# Editing an antibody Fv against malonate decarboxylase acyl carrier protein

The target was bacterial malonate decarboxylase acyl carrier protein: METLNFKYAATKKISNRAHVGVVGSGDLEVLMEPSNDNFATVVIRTRFDGYKEIWKNILDEFFSTNAVAASFEINDFGATPGMVSMRLFQALEVSENE

The starting Fv, with its heavy (HC) and light (LC) chains each numbered sequentially, was: VH: QVQLQESGPGLVKPSETLSLTCTVSGGWLDSPFSDWGWIRQPPGKGLEWIGSIDHSGNTSYNPSLKSRVTISVDTSKNQFSLKMNSMTAADTAVYYCARIIVSRGGNGGGRRDAYFAYWGQGTLVTVSS VL: QSALTQPPSVSGAPGQRVAISCTGSSATISSKNKVHWYQQLPRTAPKLLIYGGKQRASGVPDRFSGSQSGTSASLVITGLQPEDEADYFCQSVDSSTDTLVFGTGTKVTVL

This is the structural model for those sequences.
């Protein structure tokens, strides 16, 4: 079990909280809240050790085009990189809903 | 997957203390985005929040029950507990534990926003002599 | 004496639209006091349907929708299905007492 922390510069504001995903095998939960600062902060709680570079690569790619000011908590239960990316985009869509 | 399971006696005598435990599997009690709570529902009736505890051990209680309720957490066992003193027949209900997702802020004004994302299956507690 | 009031029952035929109101006060429903909705199937625990006034929980069909305006909120079910027969509860935070409060509950009957 690992807790990972990442921080990205961000300028885009979001309107809504987002809560997506399923806390079960092969999936992840993403909790996302608007932030008042100019950062995206990400806390990852994962059941598997040694995947920090994979997480970094996914998040670097996501935030390179989606630099939103928000706090993220990710609770991972063995999601693939594709599932992680899908849940991040889903959370973004929910956070900008309307 | 995250699961919550209530355990404790199904029968309590009048005036005695109810003690229930919620065991959390597949999740983390120390998450700052979550409170852990107890809710009850008398048979055929509505839902009543009893109280909750945050990751730091701070408690909040329903004012109508506060004088006889204690909620505690044991992070080493991934458990949180309810004690309710002076039980009466009116306290007969299904008791649920739940994971409550709470707002950490991020809007001006700072009002708390909270919802019950995950529920245990519930345990019936009957108060009878 | 609940801080959130719902009609005791509503009914509709399969395929119809039903709406459930949740009426509160400025302390329980506002732009800061979001309303959440739960479905309780017979003899089961409640399940989250809607959070934050309008956001569907994971796995909830899009025929369920929530809205709020002023001191009131509404849950709408379109295309009513037999499996939607359940009790529905709204919930918010009462900012005057810092308590989590549930609505009085609504039984949905599918005819």
């Amino acid at each position: 079990m690992e807790t990972l922390n990442f921080k990205y510069a961000a300028t885009k504001k979001i309107s809504n909280r987002a809560h997506v995903g399923v806390v079960g095998s092969g999936d992840l939960e993403v909790l996302m809240e608007p932030s008042n600062d100019n950062f995206a902060t990400v806390v990852i709680r994962t059941r598997f050790d040694g995947y920090k570079e994979i997480w970094k690569n996914i998040l670097d790619e996501f935030f390179s085009t989606n630099a939103v000011a928000a706090s993220f908590e990710i609770n991972d239960f063995g999601a693939t990189p594709g599932m992680v990316s899908m849940r991040l985009f889903q959370a973004l869509e929910v956070s900008e809903n309307e | 997957q995250v699961q919550l399971q209530e355990s404790g006696p199904g029968l309590v005598k009048p005036s005695e203390t109810l003690s229930l435990t919620c065991t959390v599997s597949g999740g983390w009690l120390d998450s700052p985005f979550s409170d852990w709570g107890w809710i009850r529902q008398p048979p055929g009736k509505g839902l009543e929040w009893i109280g909750s505890i945050d990751h730091s051990g701070n408690t909040s209680y329903n004012p109508s029950l506060k004088s006889r309720v204690t909620i505690s957490v044991d992070t080493s066992k991934n458990q949180f507990s309810l004690k309710m003193n002076s039980m009466t027949a009116a306290d007969t209900a299904v008791y649920y534990c739940a994971r409550i997702i709470v707002s950490r802020g991020g809007n001006g004004g700072g009002r708390r926003d909270a919802y019950f994302a995950y529920w245990g299956q519930g345990t019936l507690v009957t108060v009878s002599s | 004496q609940s801080a959130l009031t719902q009609p005791p029952s509503v009914s509709g035929a399969p395929g119809q639209r039903v709406a459930i109101s949740c009426t509160g006060s400025s302390a329980t429903i506002s732009s800061k006091n979001k309303v959440h909705w739960y479905q309780q199937l017979p003899r089961t625990a409640p399940k989250l349907l809607i959070y934050g006034g309008k956001q569907r929980a994971s796995g909830v069909p899009d025929r369920f929708s929530g809205s709020q305006s002023g001191t009131s909120a509404s849950l709408v079910i379109t295309g009513l299905q037999p499996e939607d027969e359940a009790d529905y509860f709204c919930q918010s935070v009462d900012s005057s007492t810092d308590t989590l409060v549930f609505g009085t509950g609504t039984k949905v009957t599918v005819l």

All structures and binding effects described here were computed, not measured.

## HC W28Q, R99K, I101W and G105Y

HC W28 lay against target M1, R45, R47, N75 and F77, and HC R99 formed a salt bridge with target E29. HC I101 rested on target H19 and L31, while HC G105 grazed target E33 and P34. Together, the four edits greatly weakened predicted binding. No reliable pose emerged, so the loss could not be traced to a particular contact.

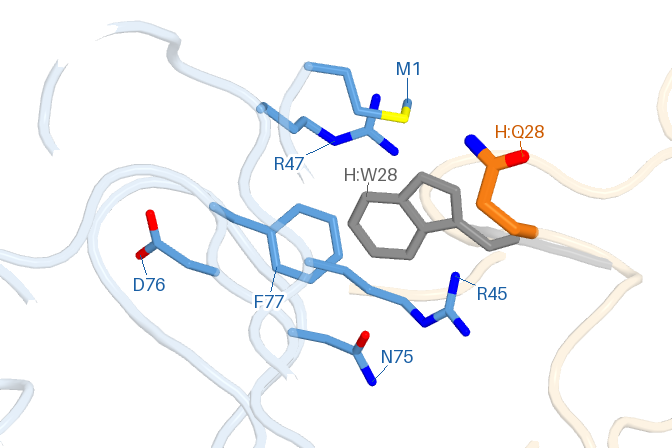
HC W28Q overlaid on the earlier pose, with the old side chain gray, the new one orange, and target M1, R45, R47, N75, D76 and F77 blue. Throughout, dashed lines are the polar contacts of just the one model drawn; some don't hold up in repeat predictions, and the text doesn't count them.

## HC G105I

This CDR-H3 glycine only brushed target E33 and P34. Where HC G105I was made, predicted affinity was roughly preserved, and the starting design remained the parent sequence. The isoleucine found no lasting contact, probably explaining the indifference. Elsewhere, LC K54 gained a hydrogen bond to the backbone of target E98, and LC S58 lost one to target G21.

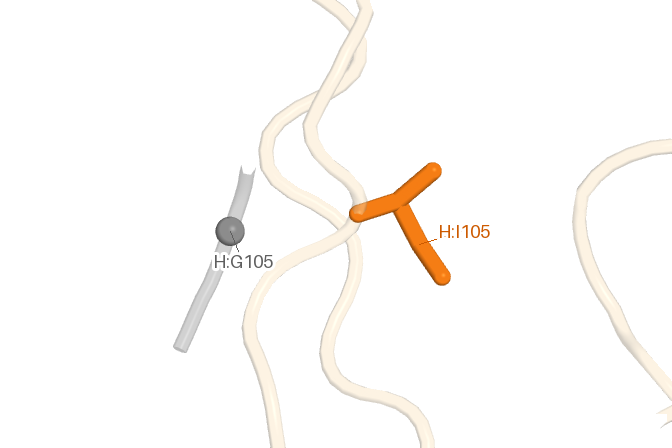
HC G105I, with the old binder overlaid on the new pose and no target residue near enough to draw.

## HC S103R

HC S103 lightly touched target R17 and E33. This CDR-H3 edit was predicted to weaken binding severely, and the complex could not be placed with confidence. Arginine may have been too bulky here, or repelled by target R17.

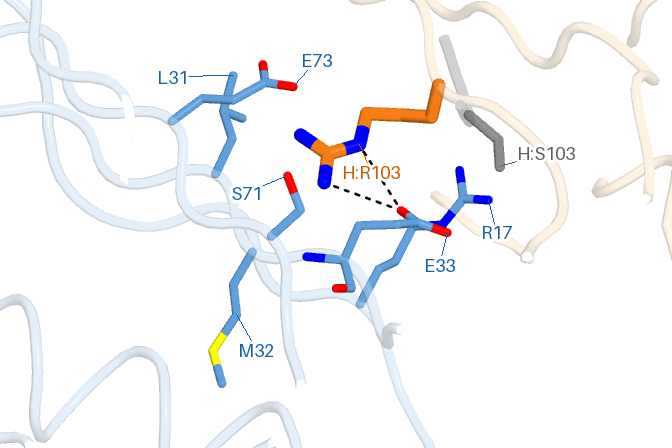
HC S103R with target R17, L31, M32, E33, S71 and E73.

## HC P32K and LC T97S

HC P32 in CDR-H1 skimmed target R45 and E73, whereas LC T97 in CDR-L3 had no consistent partner. Benchmarked against the parent sequence, the variant ranked about equally for predicted binding and was not kept. The lysine only grazed target E73, forming no salt bridge, and the serine stayed unengaged. New packing of HC Y115 on target H19 and LC K54 on target E98 apparently added little.

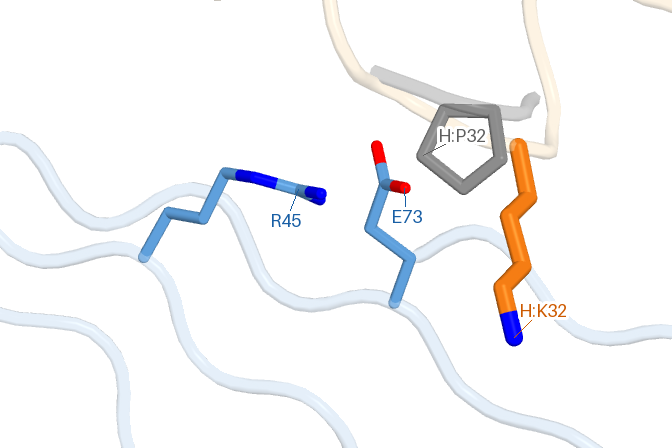
HC P32K with target R45 and E73.

## HC N107G, G109K and D113L with LC Q55K

In CDR-H3, HC N107 brushed target N36, HC G109 had no stable contact, and HC D113 formed a salt bridge with target R17. LC Q55 leaned on target V94. With these edits, modelled binding got much worse. The pose was uncertain, leaving the cause unresolved.

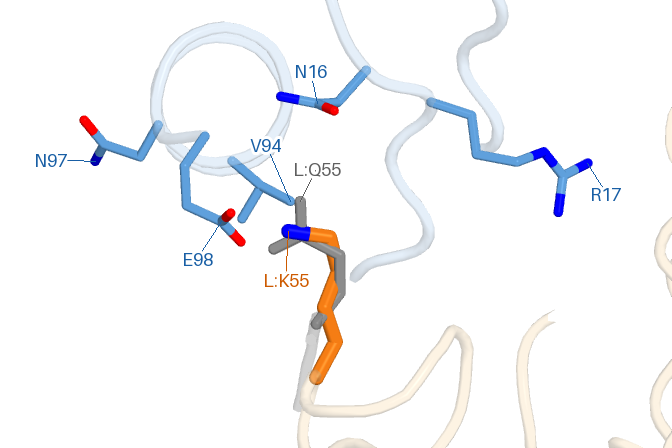
LC Q55K with target N16, R17, V94, N97 and E98.

## HC S103T, R104M and D113I with LC Y51V

HC S103 sat beside target R17 and E33, the HC R104 backbone hydrogen-bonded to target E33, and HC D113 paired with target R17. Framework residue LC Y51 lay against target H19 and bonded to its backbone. Introducing these edits sharply decreased predicted affinity and left no dependable pose. Disturbing several neighbouring contacts at once may have been too much.

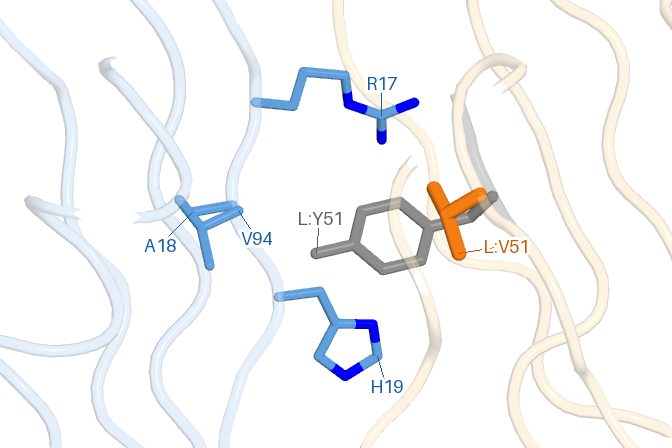
LC Y51V overlaid on the earlier pose, with target R17, A18, H19 and V94.

## HC A117K

HC A117, near the base of CDR-H3, made glancing contact with target H19. HC A117K greatly weakened computed binding. Although no trustworthy pose showed why, a long, charged side chain plausibly lacked room where a methyl group had fitted.

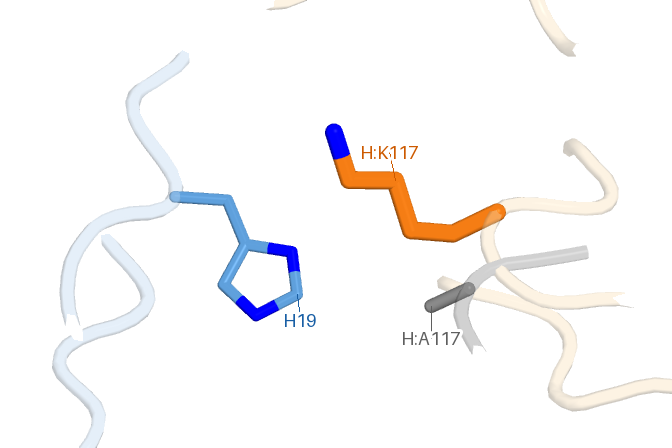
HC A117K with target H19.

## HC S31T and S103T

HC S31 hydrogen-bonded to target E73, and HC S103 just reached target R17 and E33. Where both became threonine, expected affinity fell steeply, with no well-defined pose. Threonine keeps the hydroxyl but adds a branching methyl, so at least one site probably had little space to spare.

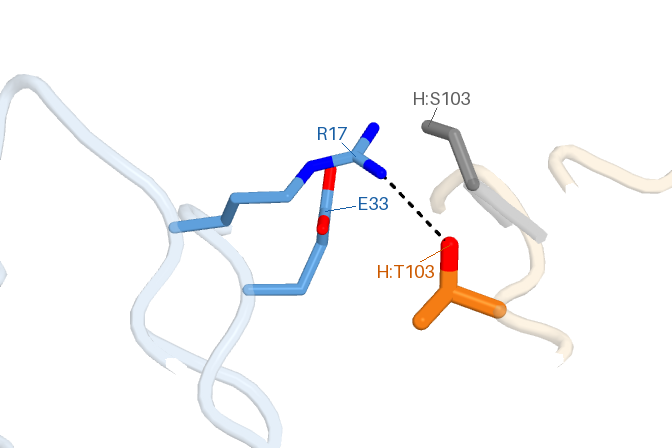
HC S103T with target R17 and E33.

## HC G26Y

HC G26 made only passing contact with target R47 and F77. This CDR-H1 edit strengthened predicted binding, and the variant became the parent sequence.

The tyrosine nestled against target M1, V23, R45, N75 and F77 and hydrogen-bonded to the backbones of target R45 and D76. HC W28 gave up target M1, R45 and F77 and picked up target V23, while the HC G27 backbone bonded to target R45. Tyrosine likely suited this patch because its ring covered nonpolar surface while its hydroxyl could engage the main chain.

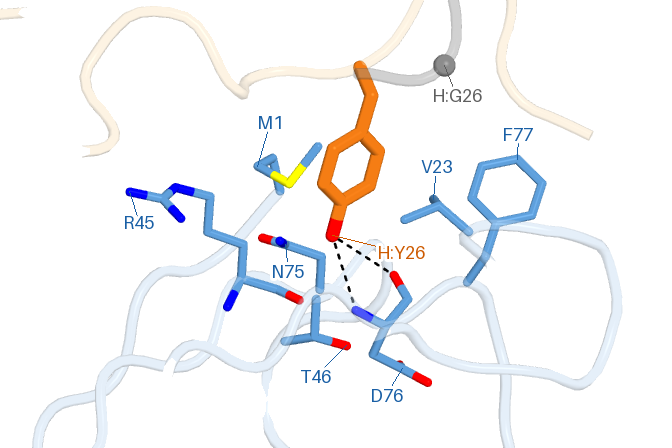
HC G26Y with target M1, V23, R45, T46, N75, D76 and F77.

## HC Y26G, V102S, N107G and D113L

HC Y26 occupied the patch around target F77. HC V102 grazed target R17, the salt-bridge partner of HC D113, and HC N107 skimmed target I14, S15, P34 and N36. Against the parent sequence, this variant ranked far lower for predicted binding and had no convincing pose. Removing the tyrosine probably contributed, though the CDR-H3 edits may have too.

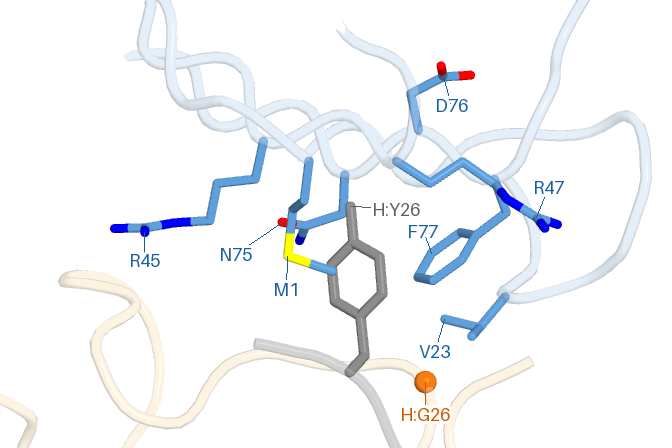
HC Y26G with target M1, V23, R45, R47, N75, D76 and F77.

## HC G105Y and LC Y51H

HC G105 brushed target E33, while LC Y51 held target H19 through packing and a bond to its backbone. For this pair, modelled binding got better, and both edits were carried forward.

LC H51 stayed against target H19 but now hydrogen-bonded to target R17, as did HC Y115. HC Y105 found no steady partner, and the bonds from HC G27 to target R45 and HC Y118 to target E29 disappeared. Better engagement of target R17 may explain the gain, but neither edit was tested alone.

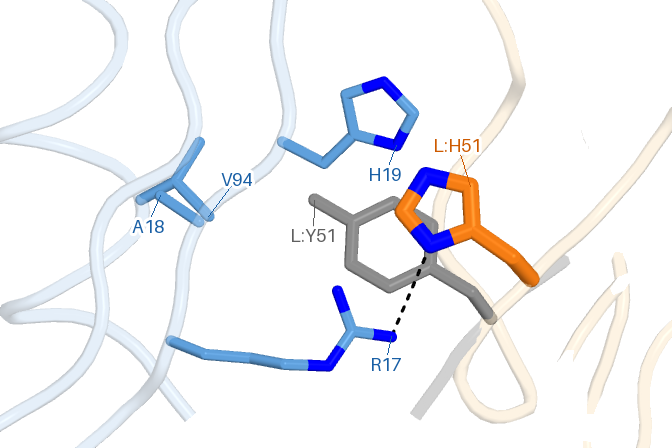
LC Y51H with target R17, A18, H19 and V94.

## HC Y26R and R104H with LC G52R and Q55S

HC Y26 covered the target F77 patch, and the HC R104 backbone bonded to target E33. In CDR-L2, LC G52 lightly touched target R17, and LC Q55 grazed target R17, H19 and V94. Introducing the edits greatly decreased computed affinity. No pose was reliable, but new arginines near target R45 and R17 could have brought like charges together.

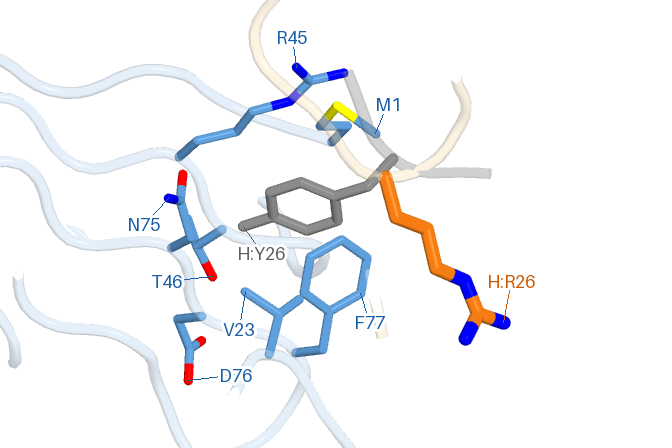
HC Y26R with target M1, V23, R45, T46, N75, D76 and F77.

## HC P32K, R104L and D113L with LC T99R

HC P32 skimmed target E73, HC R104 bonded through its backbone to target E33, and HC D113 paired with target R17. LC T99 had no lasting contact. The combination improved predicted binding and became the parent sequence.

HC L104 kept the backbone bond and added packing against target E33. HC L113 lay against target R17, which lost its packing with HC Y115 but gained a bond to the HC V102 backbone. HC K32 remained marginal and LC R99 unengaged.

The leucines may have suited the aliphatic stems of these charged target residues, although no edit was isolated. The salt bridge was evidently dispensable here, so HC D113L need not have caused the earlier losses, both of which also involved HC N107G.

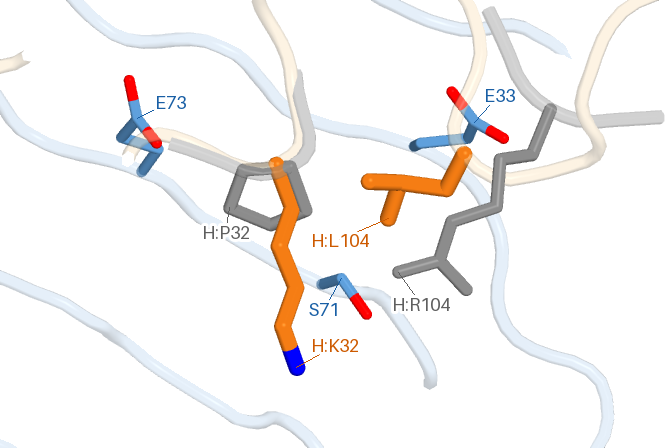
HC R104L and HC P32K with target E33, S71 and E73.

## HC Y26K, V102D, Y105R and Y115L

HC Y26 still filled its patch, and the HC V102 backbone bonded to target R17. HC Y105 by now rested on target E33 and bonded to the backbone of target P34, while HC Y115 packed and hydrogen-bonded with target H19. Where these edits were made, predicted affinity dropped steeply.

The pose shifted. HC D102 formed a salt bridge with target R17, but HC R105 merely grazed that residue, and HC K26 and HC L115 had no stable contacts. The new charge pair probably could not compensate for the missing tyrosines.

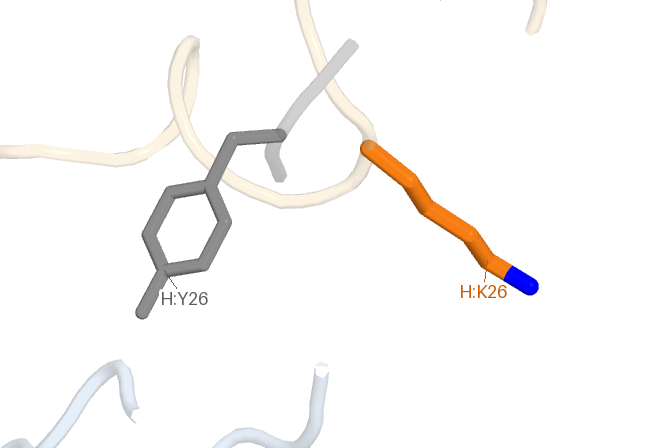
HC Y26K, with the old binder overlaid on the new pose and no target residue near enough to draw.

## HC W28L

HC W28 lay against target V23 and N75. This CDR-H1 edit weakened predicted binding and was not kept. Leucine retained only target N75, and HC Y26 lost its hold on target R45 and N75, though HC Y105 gained a backbone bond to target E33. The large indole had likely braced the nearby HC Y26.

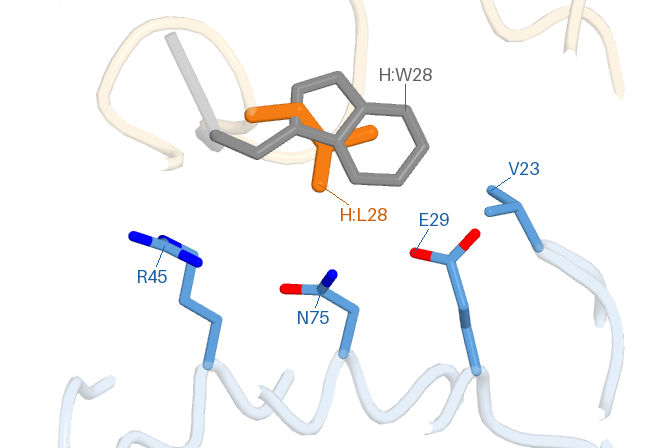
HC W28L with target V23, E29, R45 and N75.

## The accumulated edits

The best design carried HC G26Y, P32K, R104L, G105Y and D113L with LC Y51H and T99R. It ranked far above the start for predicted binding, with a confidently modelled interface.

Its sequence was: VH: QVQLQESGPGLVKPSETLSLTCTVSYGWLDSKFSDWGWIRQPPGKGLEWIGSIDHSGNTSYNPSLKSRVTISVDTSKNQFSLKMNSMTAADTAVYYCARIIVSLYGNGGGRRLAYFAYWGQGTLVTVSS VL: QSALTQPPSVSGAPGQRVAISCTGSSATISSKNKVHWYQQLPRTAPKLLIHGGKQRASGVPDRFSGSQSGTSASLVITGLQPEDEADYFCQSVDSSTDRLVFGTGTKVTVL

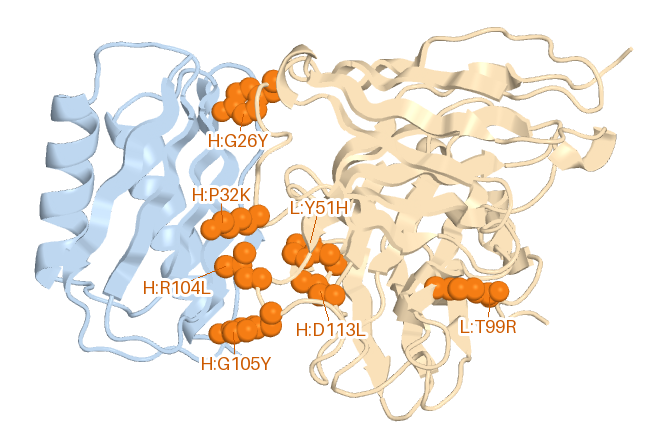
The final complex, with the target pale blue, the binder pale orange, and side chains that differ from the start as orange spheres.

The predictions favored tyrosine at HC 26, supported by tryptophan at HC 28, over the patch around target V23, N75 and F77. Complementary polar partners stayed in place: HC D30 for target R45, HC S31 for target E73, and HC R99 for target E29 and E73. Hydrophobic HC F33 and HC I101 covered target L31, and the rings of HC Y115 and LC H51 met target H19.

Around target R17 and E33, the favored design combined backbone hydrogen bonds from HC 102 and HC 104 with packing by HC L104, Y105 and L113. Small residues were preferred at HC 103, whose serine ended up bonded to target E33, and at HC 117. The predictions argued against long basic side chains at those two sites, against shrinking HC W28 and, less certainly because other edits came along, against replacing HC Y26.